# Design review: a minibinder for dihydroneopterin aldolase

The target was dihydroneopterin aldolase from Rhodospirillales.

Target sequence: MRISEATLVLRGFEVQASIGIHDFEKAAPQRLLIDIELTLNSAARPEADHIDHVVDYDFLRTETAKLLTARHYELQETLCHDIAEFCLARSEVRHVSVYSRKPDVYPDCESVGFRLMASK

Starting binder: SEAQYQAALRRYPAVNVAVYGLQKIEMANGSLTPAEARAYREVRAELDELRRKIRRLWREMQQ

Backbone model:
């Protein structure tokens, strides 16, 4: 068997975020949903069943929350870019997909969001 | 009604501030105390209910 691609998925990560350009968004935080998908290179796949060889899902959650706690973001685009950067800084990551969305902005929309995909 | 919808919209920011505050506590301390965890569950439940109420009231007003 030859594995063509292995993807690590965080989906529906809900955080409170200070994000947006509108006055009401600058005045209070809002709910944000974040999906991150990491495509791993062959060197990142475990050669043995050990935790030391696996990308830590908690790292994704913790680093994302740190970004959102540290500052106000005006654009979801900038947040997605910063998430993609820290993901691609990992030697085991070849490709990242980040999707951020605001589910509470408009009563007639499920959400308003931005998705980017990036590679080394 | 319009009045109920506007009241829900006015409540929304306060609930988000409460959830955000508990999120910051968790990030700083690595965990929440049992009292903080109960408070977090309560404000998250209120946030969910408020979102449903806002969308329901808005939809009713469109008819």
């Amino acid at each position: 068997m030859r594995i063509s691609e292995a993807t690590l998925v965080l989906r529906g990560f809900e955080v409170q975020a200070s994000i947006g350009i509108h006055d009401f968004e600058k005045a209070a935080p809002q709910r944000l949903l974040i999906d991150i998908e990491l495509t791993l290179n062959s060197a990142a796949r475990p050669e043995a069943d050990h935790i030391d060889h696996v990308v830590d899902y908690d790292f994704l959650r913790t680093e994302t929350a740190k970004l959102l706690t540290a500052r106000h973001y005006e654009l979801q685009e900038t947040l997605c870019h910063d998430i993609a950067e820290f993901c691609l800084a990992r030697s085991e990551v070849r490709h990242v997909s980040v999707y951020s969305r605001k589910p509470d902005v408009y009563p007639d929309c499920e959400s308003v969001g931005f998705r980017l995909m990036a590679s080394k | 009604s319009e009045a109920q919808y506007q009241a829900a919209l006015r409540r929304y920011p306060a609930v988000n501030v409460a959830v955000y505050g508990l999120q910051k506590i968790e990030m700083a301390n690595g965990s929440l105390t049992p009292a903080e965890a109960r408070a977090y569950r309560e404000v998250r439940a209120e946030l969910d209910e408020l979102r449903r109420k806002i969308r329901r009231l808005w939809r009713e007003m469109q008819q």

All structures and binding effects described here were predicted by computation, and none was measured.

## Contacts around target Pro29, Arg31 and Asp104

The first candidate changed the binder by Pro13Leu+Leu47Trp. Pro13 had only grazed target Ala28, while Leu47 lay against target Arg31. The pair ranked worse, so the starting design remained the incumbent. No reliable bound arrangement emerged, and neither swap could be blamed individually.

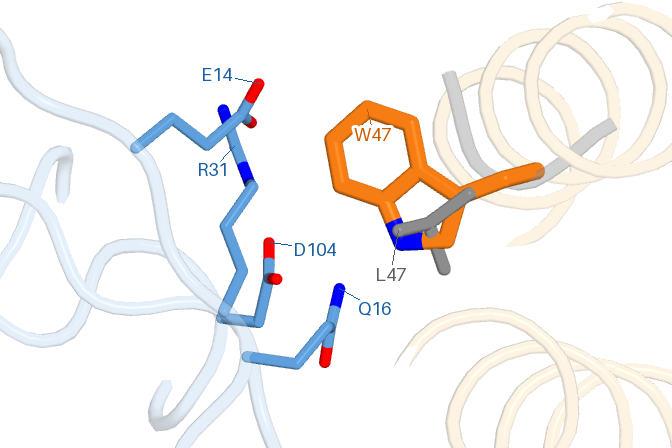
Leu47Trp near target Glu14, Gln16, Arg31 and Asp104, with the old side chain gray, the new one orange and target residues blue. Here and below, any dashes link polar atoms that lie close in one sampled model; the text goes by what most predictions agree on, which may be fewer bonds.

Tyr12Arg+Tyr20Phe replaced one tyrosine resting on target Asp104 and another against target Gln16 and Pro29. This candidate ranked far better and became the incumbent. Both new residues kept those partners, and binder Asn16 gained a hydrogen bond to the target's Pro29 backbone. Arginine may have suited the acidic Asp104, and phenylalanine may have avoided burying a hydroxyl, but their contributions were not separated.

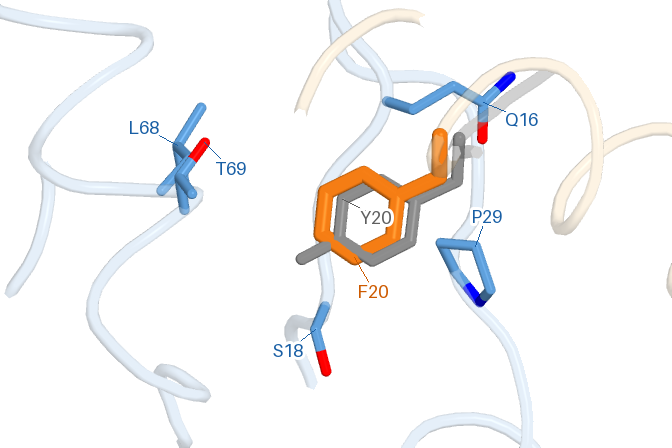
Tyr20Phe among target Gln16, Ser18, Pro29, Leu68 and Thr69.

## The binder's first helix, from target Ala65 to Gln16

Met27Val shortened a side chain lying on Ala65 and Lys66 of a target helix. The swap was expected to help and was carried forward. Valine kept both contacts and added target Thr69, suggesting that a compact, branched hydrophobic group fitted this surface better than flexible methionine.

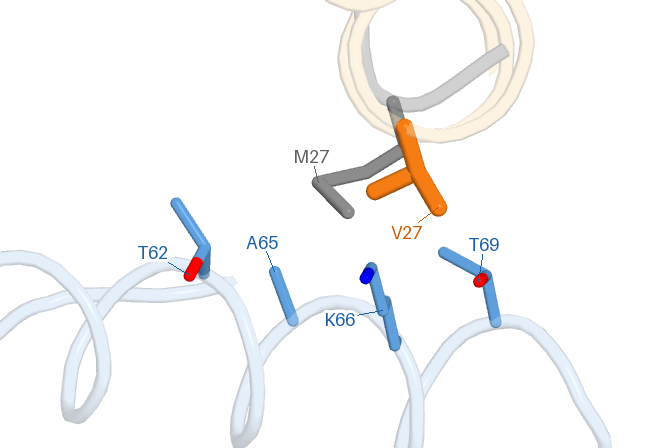
Met27Val beside target Ala65, Lys66 and Thr69.

Next came Asn16Tyr+Lys24Met. Binder Asn16 had hydrogen-bonded to the target's Gln16 and Pro29 backbone, and Lys24 had leaned on target Thr69. The candidate ranked far worse and was dropped. It gave no dependable model of the complex. A bulky ring may have disrupted the asparagine's polar contacts, although Lys24Met could also have contributed.

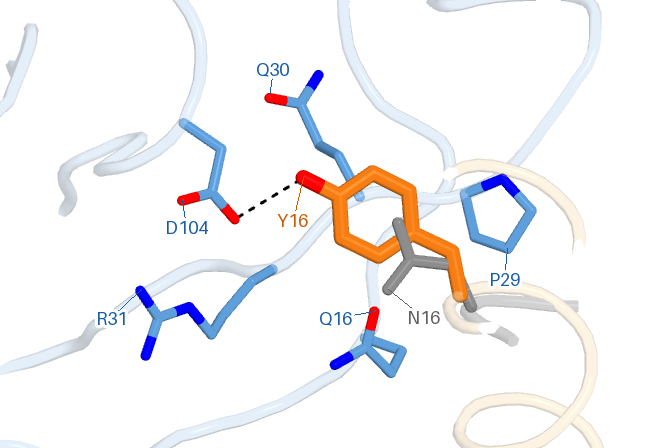
Asn16Tyr near target Gln16, Pro29, Gln30 and Arg31.

## The charged face of the binder's second helix

Arg44Glu reversed the charge of a residue salt-bridged to target Glu14. The ranking hardly moved, and the incumbent stayed. Glutamate found no lasting partner, and binder Leu47 lost touch with target Arg31. The bridge apparently contributed little.

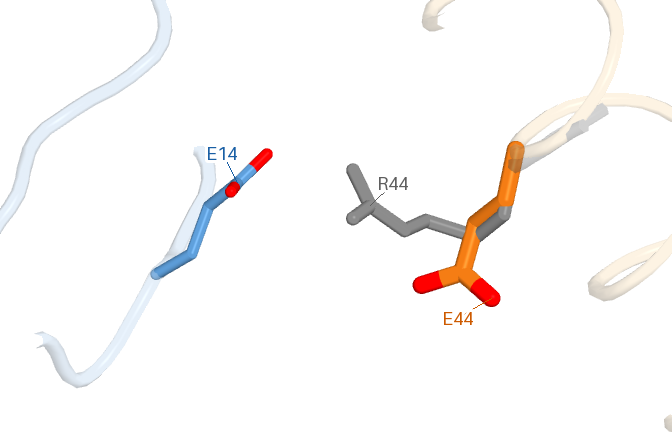
Arg44Glu opposite target Glu14.

Arg51Glu made the same reversal where the binder's arginine pressed against the similarly charged target Arg31. It ranked better and entered the incumbent. Glu51 lay against target Arg31 and Asp104, binder Asp48 formed a salt bridge with that arginine, and binder Arg55 gained hydrogen bonds to the target backbone at Pro107 and Cys109. Relieving repulsion between the arginines probably outweighed placing an acid near Asp104.

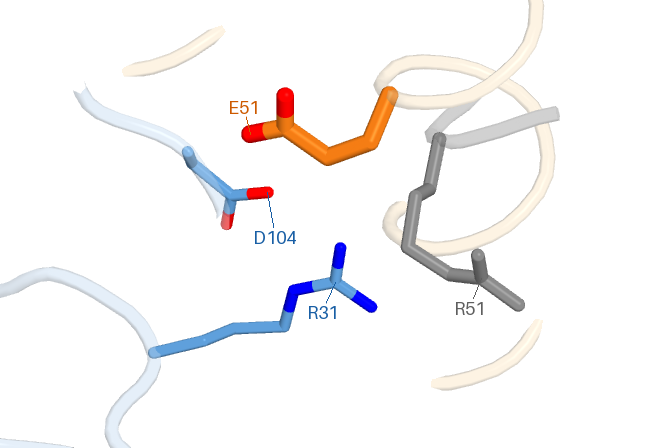
Arg51Glu with target Arg31 and Asp104.

## Packing against the target's helix, strands and Pro107 loop

Lys24Thr+Val27Phe altered the lysine touching target Thr69 and the valine spanning target Ala65, Lys66 and Thr69. Together they were expected to hurt greatly, and neither was kept. Thr24 made no stable contact, and Phe27 retained only Ala65. The ring may have been too large for this surface, though the loss of lysine confounded that reading.

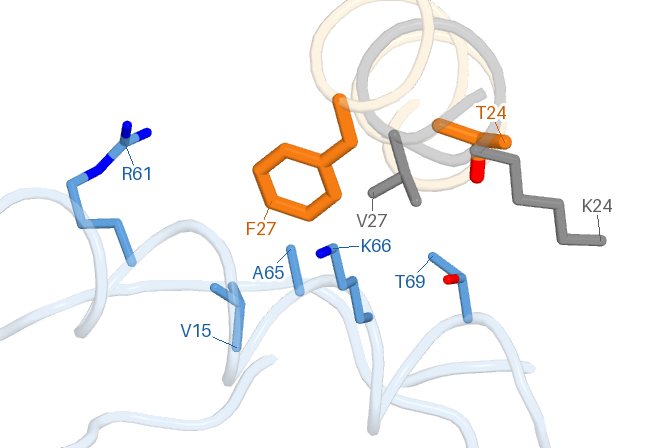
Lys24Thr+Val27Phe facing target Ala65, Lys66 and Thr69.

Leu47Glu put an acid in place of the leucine against target Arg31. It ranked about level with the incumbent and was not adopted. Glu47 still touched Arg31 and hydrogen-bonded to target Gln16, but it sat near the negative target Glu14, and binder Asp48 lost its salt bridge. Gains and losses plausibly cancelled.

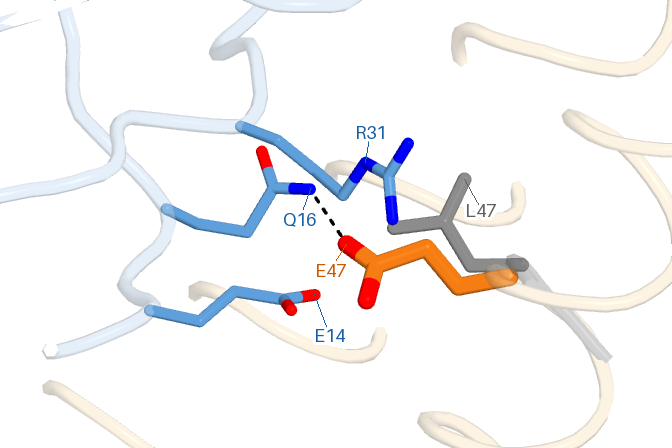
Leu47Glu among target Glu14, Gln16 and Arg31.

Trp58Leu removed a broad ring covering target Pro107 and Asp108. The candidate ranked worse, so tryptophan stayed. Leucine reached only Pro107, probably offering too little surface to cover this stretch of loop.

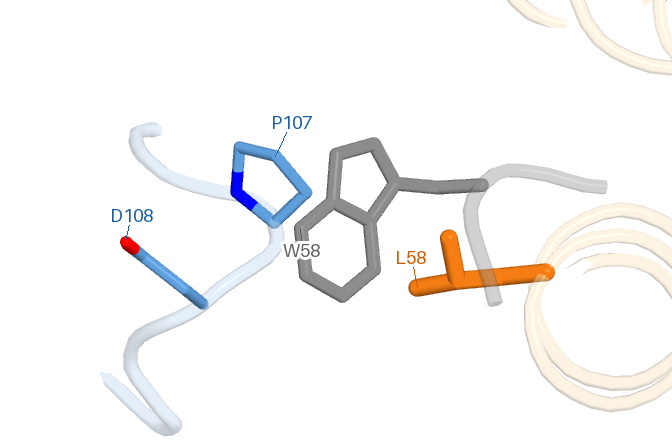
Trp58Leu beside target Pro107 and Asp108.

Leu47Trp+Trp58Tyr changed both the leucine on target Arg31 and the tryptophan on target Pro107 and Asp108. This combination ranked far worse than the incumbent. Trp47 still met Arg31, but Tyr58 missed Asp108, and binder Asp48 and Glu51 lost their contacts with Arg31. Crowding around that arginine and reduced loop coverage were both possible causes.

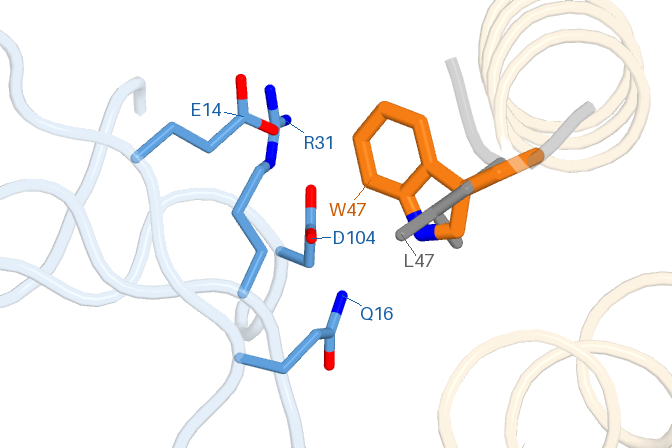
Leu47Trp with target Glu14, Gln16, Arg31 and Asp104.

## The binder's first helix at the target's loops

Asn16Leu exchanged the binder amide that hydrogen-bonded to target Gln16 and touched target Pro29 for a similarly sized hydrocarbon. It was expected to hurt badly, and asparagine was retained. The binder could not be placed with confidence. Since size changed little, the amide's hydrogen bonding was probably what mattered, consistent with the earlier pair containing Asn16Tyr.

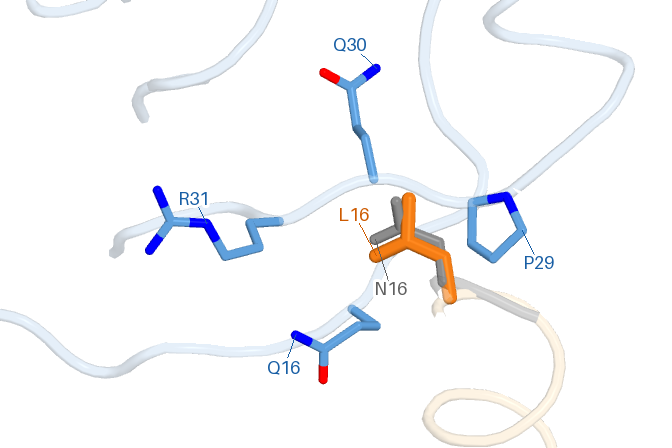
Asn16Leu near target Gln16, Pro29, Gln30 and Arg31.

Arg12Asn shortened and neutralized a side chain hydrogen-bonded to the backbone of target Asp104. The result ranked far worse and was set aside. There was no trustworthy complex to inspect, but asparagine may have lacked the reach or charge to engage this acidic loop.

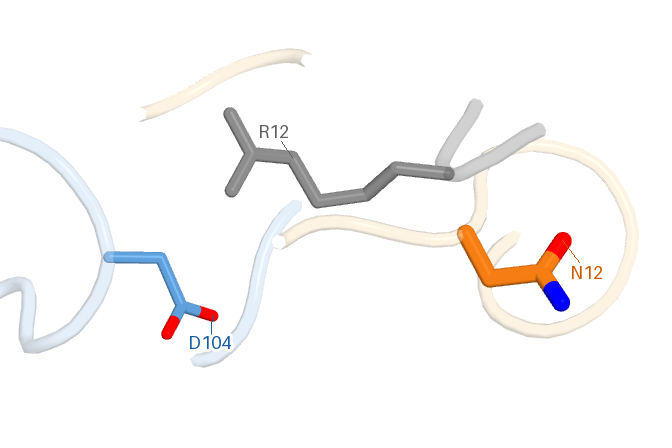
Arg12Asn next to target Asp104.

Pro13Ala replaced the proline that lightly brushed target Ala28. Alanine ranked far worse, leaving the incumbent in place. It brushed Ala28 just as lightly, so the local contact did not explain the result. Binder Arg12, Leu47 and Asp48 all lost interactions, hinting that proline shaped the helix and positioned other side chains.

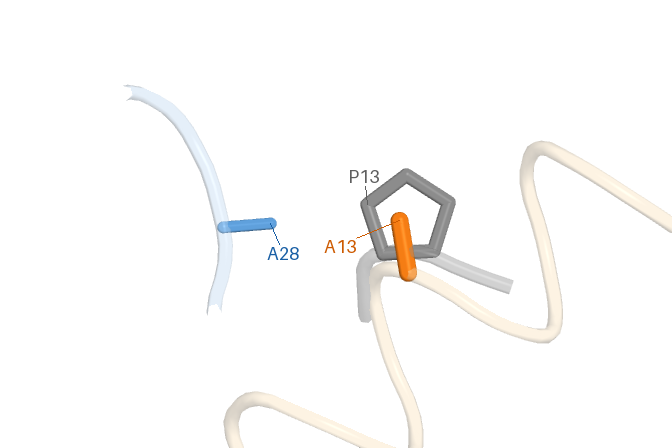
Pro13Ala beside target Ala28.

## Side chains facing target Arg31 and Thr69

Glu51Asp trimmed the acid lying against target Arg31 and Asp104. The swap was expected to hurt and was not kept. Aspartate formed a salt bridge with Arg31 but gave up glutamate's packing, while binder Arg55 lost hydrogen bonds to the backbone of target Pro103 and Pro107. Length seemed to matter alongside charge.

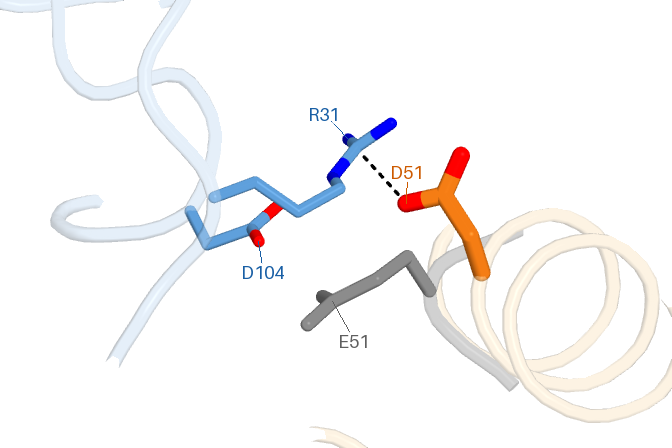
Glu51Asp with target Arg31 and Asp104.

Val27Ser put a small polar residue where valine had nestled against target Ala65, Lys66 and Thr69. It ranked far worse, and valine stayed. Serine scarcely reached those residues, supporting the inference that this site needed some nonpolar bulk.

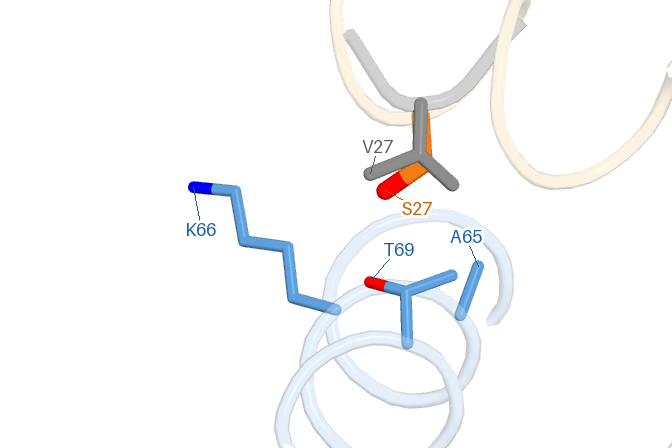
Val27Ser facing target Ala65, Lys66 and Thr69.

Glu51Lys returned a positive charge to the position where glutamate touched target Arg31 and Asp104. Lysine ranked worse than the incumbent. It formed a salt bridge with Asp104 and a hydrogen bond to the target's Pro103 backbone, but binder Arg55 lost its bonds to target Pro103 and Pro107. That loss and repulsion from nearby Arg31 likely outweighed the gains.

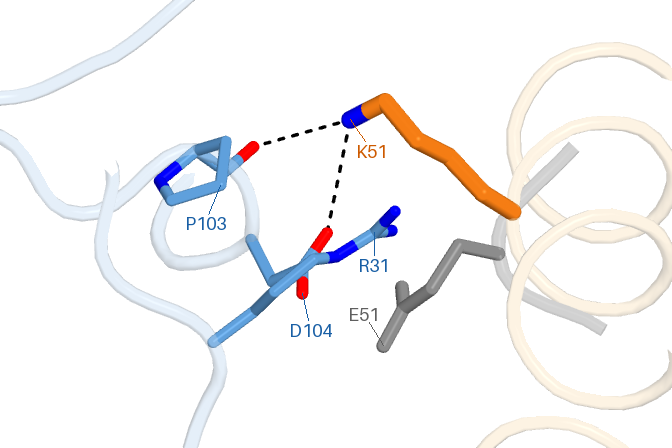
Glu51Lys among target Arg31, Pro103 and Asp104.

## The interface as a whole

The best design carried Tyr12Arg+Tyr20Phe+Met27Val+Arg51Glu. It ranked far better than the start, with a confidently predicted interface.

Best binder: SEAQYQAALRRRPAVNVAVFGLQKIEVANGSLTPAEARAYREVRAELDELERKIRRLWREMQQ

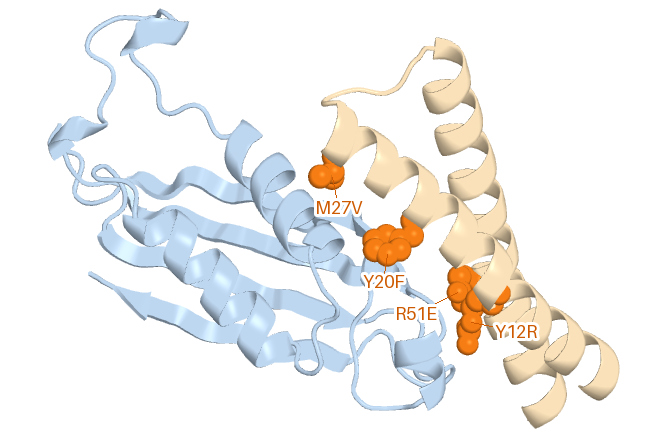
The whole complex, with the target pale blue, the binder pale orange and side chains that differ from the start as orange spheres.

On the binder's first helix, the predictions favored a long, positive Arg12 toward target Asp104, proline at position 13, and a hydrogen-bonding Asn16 beside target Gln16 and Pro29. Phe20 covered those same residues, although it was only tested together with Arg12. Against the target helix they favored compact, hydrophobic Val27 over methionine or serine.

On the second helix, they favored Glu51 beside target Arg31, Arg55 bonding to the target backbone from Pro103 to Glu110, and broad Trp58 over target Pro107 and Asp108. Arg55 was never swapped, so its role was inferred from contacts. Binder positions 44 and 47 each tolerated glutamate without benefit.

The changes to avoid in the binder were asparagine at 12, alanine at 13, a hydrophobic residue at 16, a small polar one at 27, a positive charge or shorter acid at 51, and a smaller side chain at 58. Large rings at 27 and 47 also looked unfavorable, though they appeared only in paired swaps.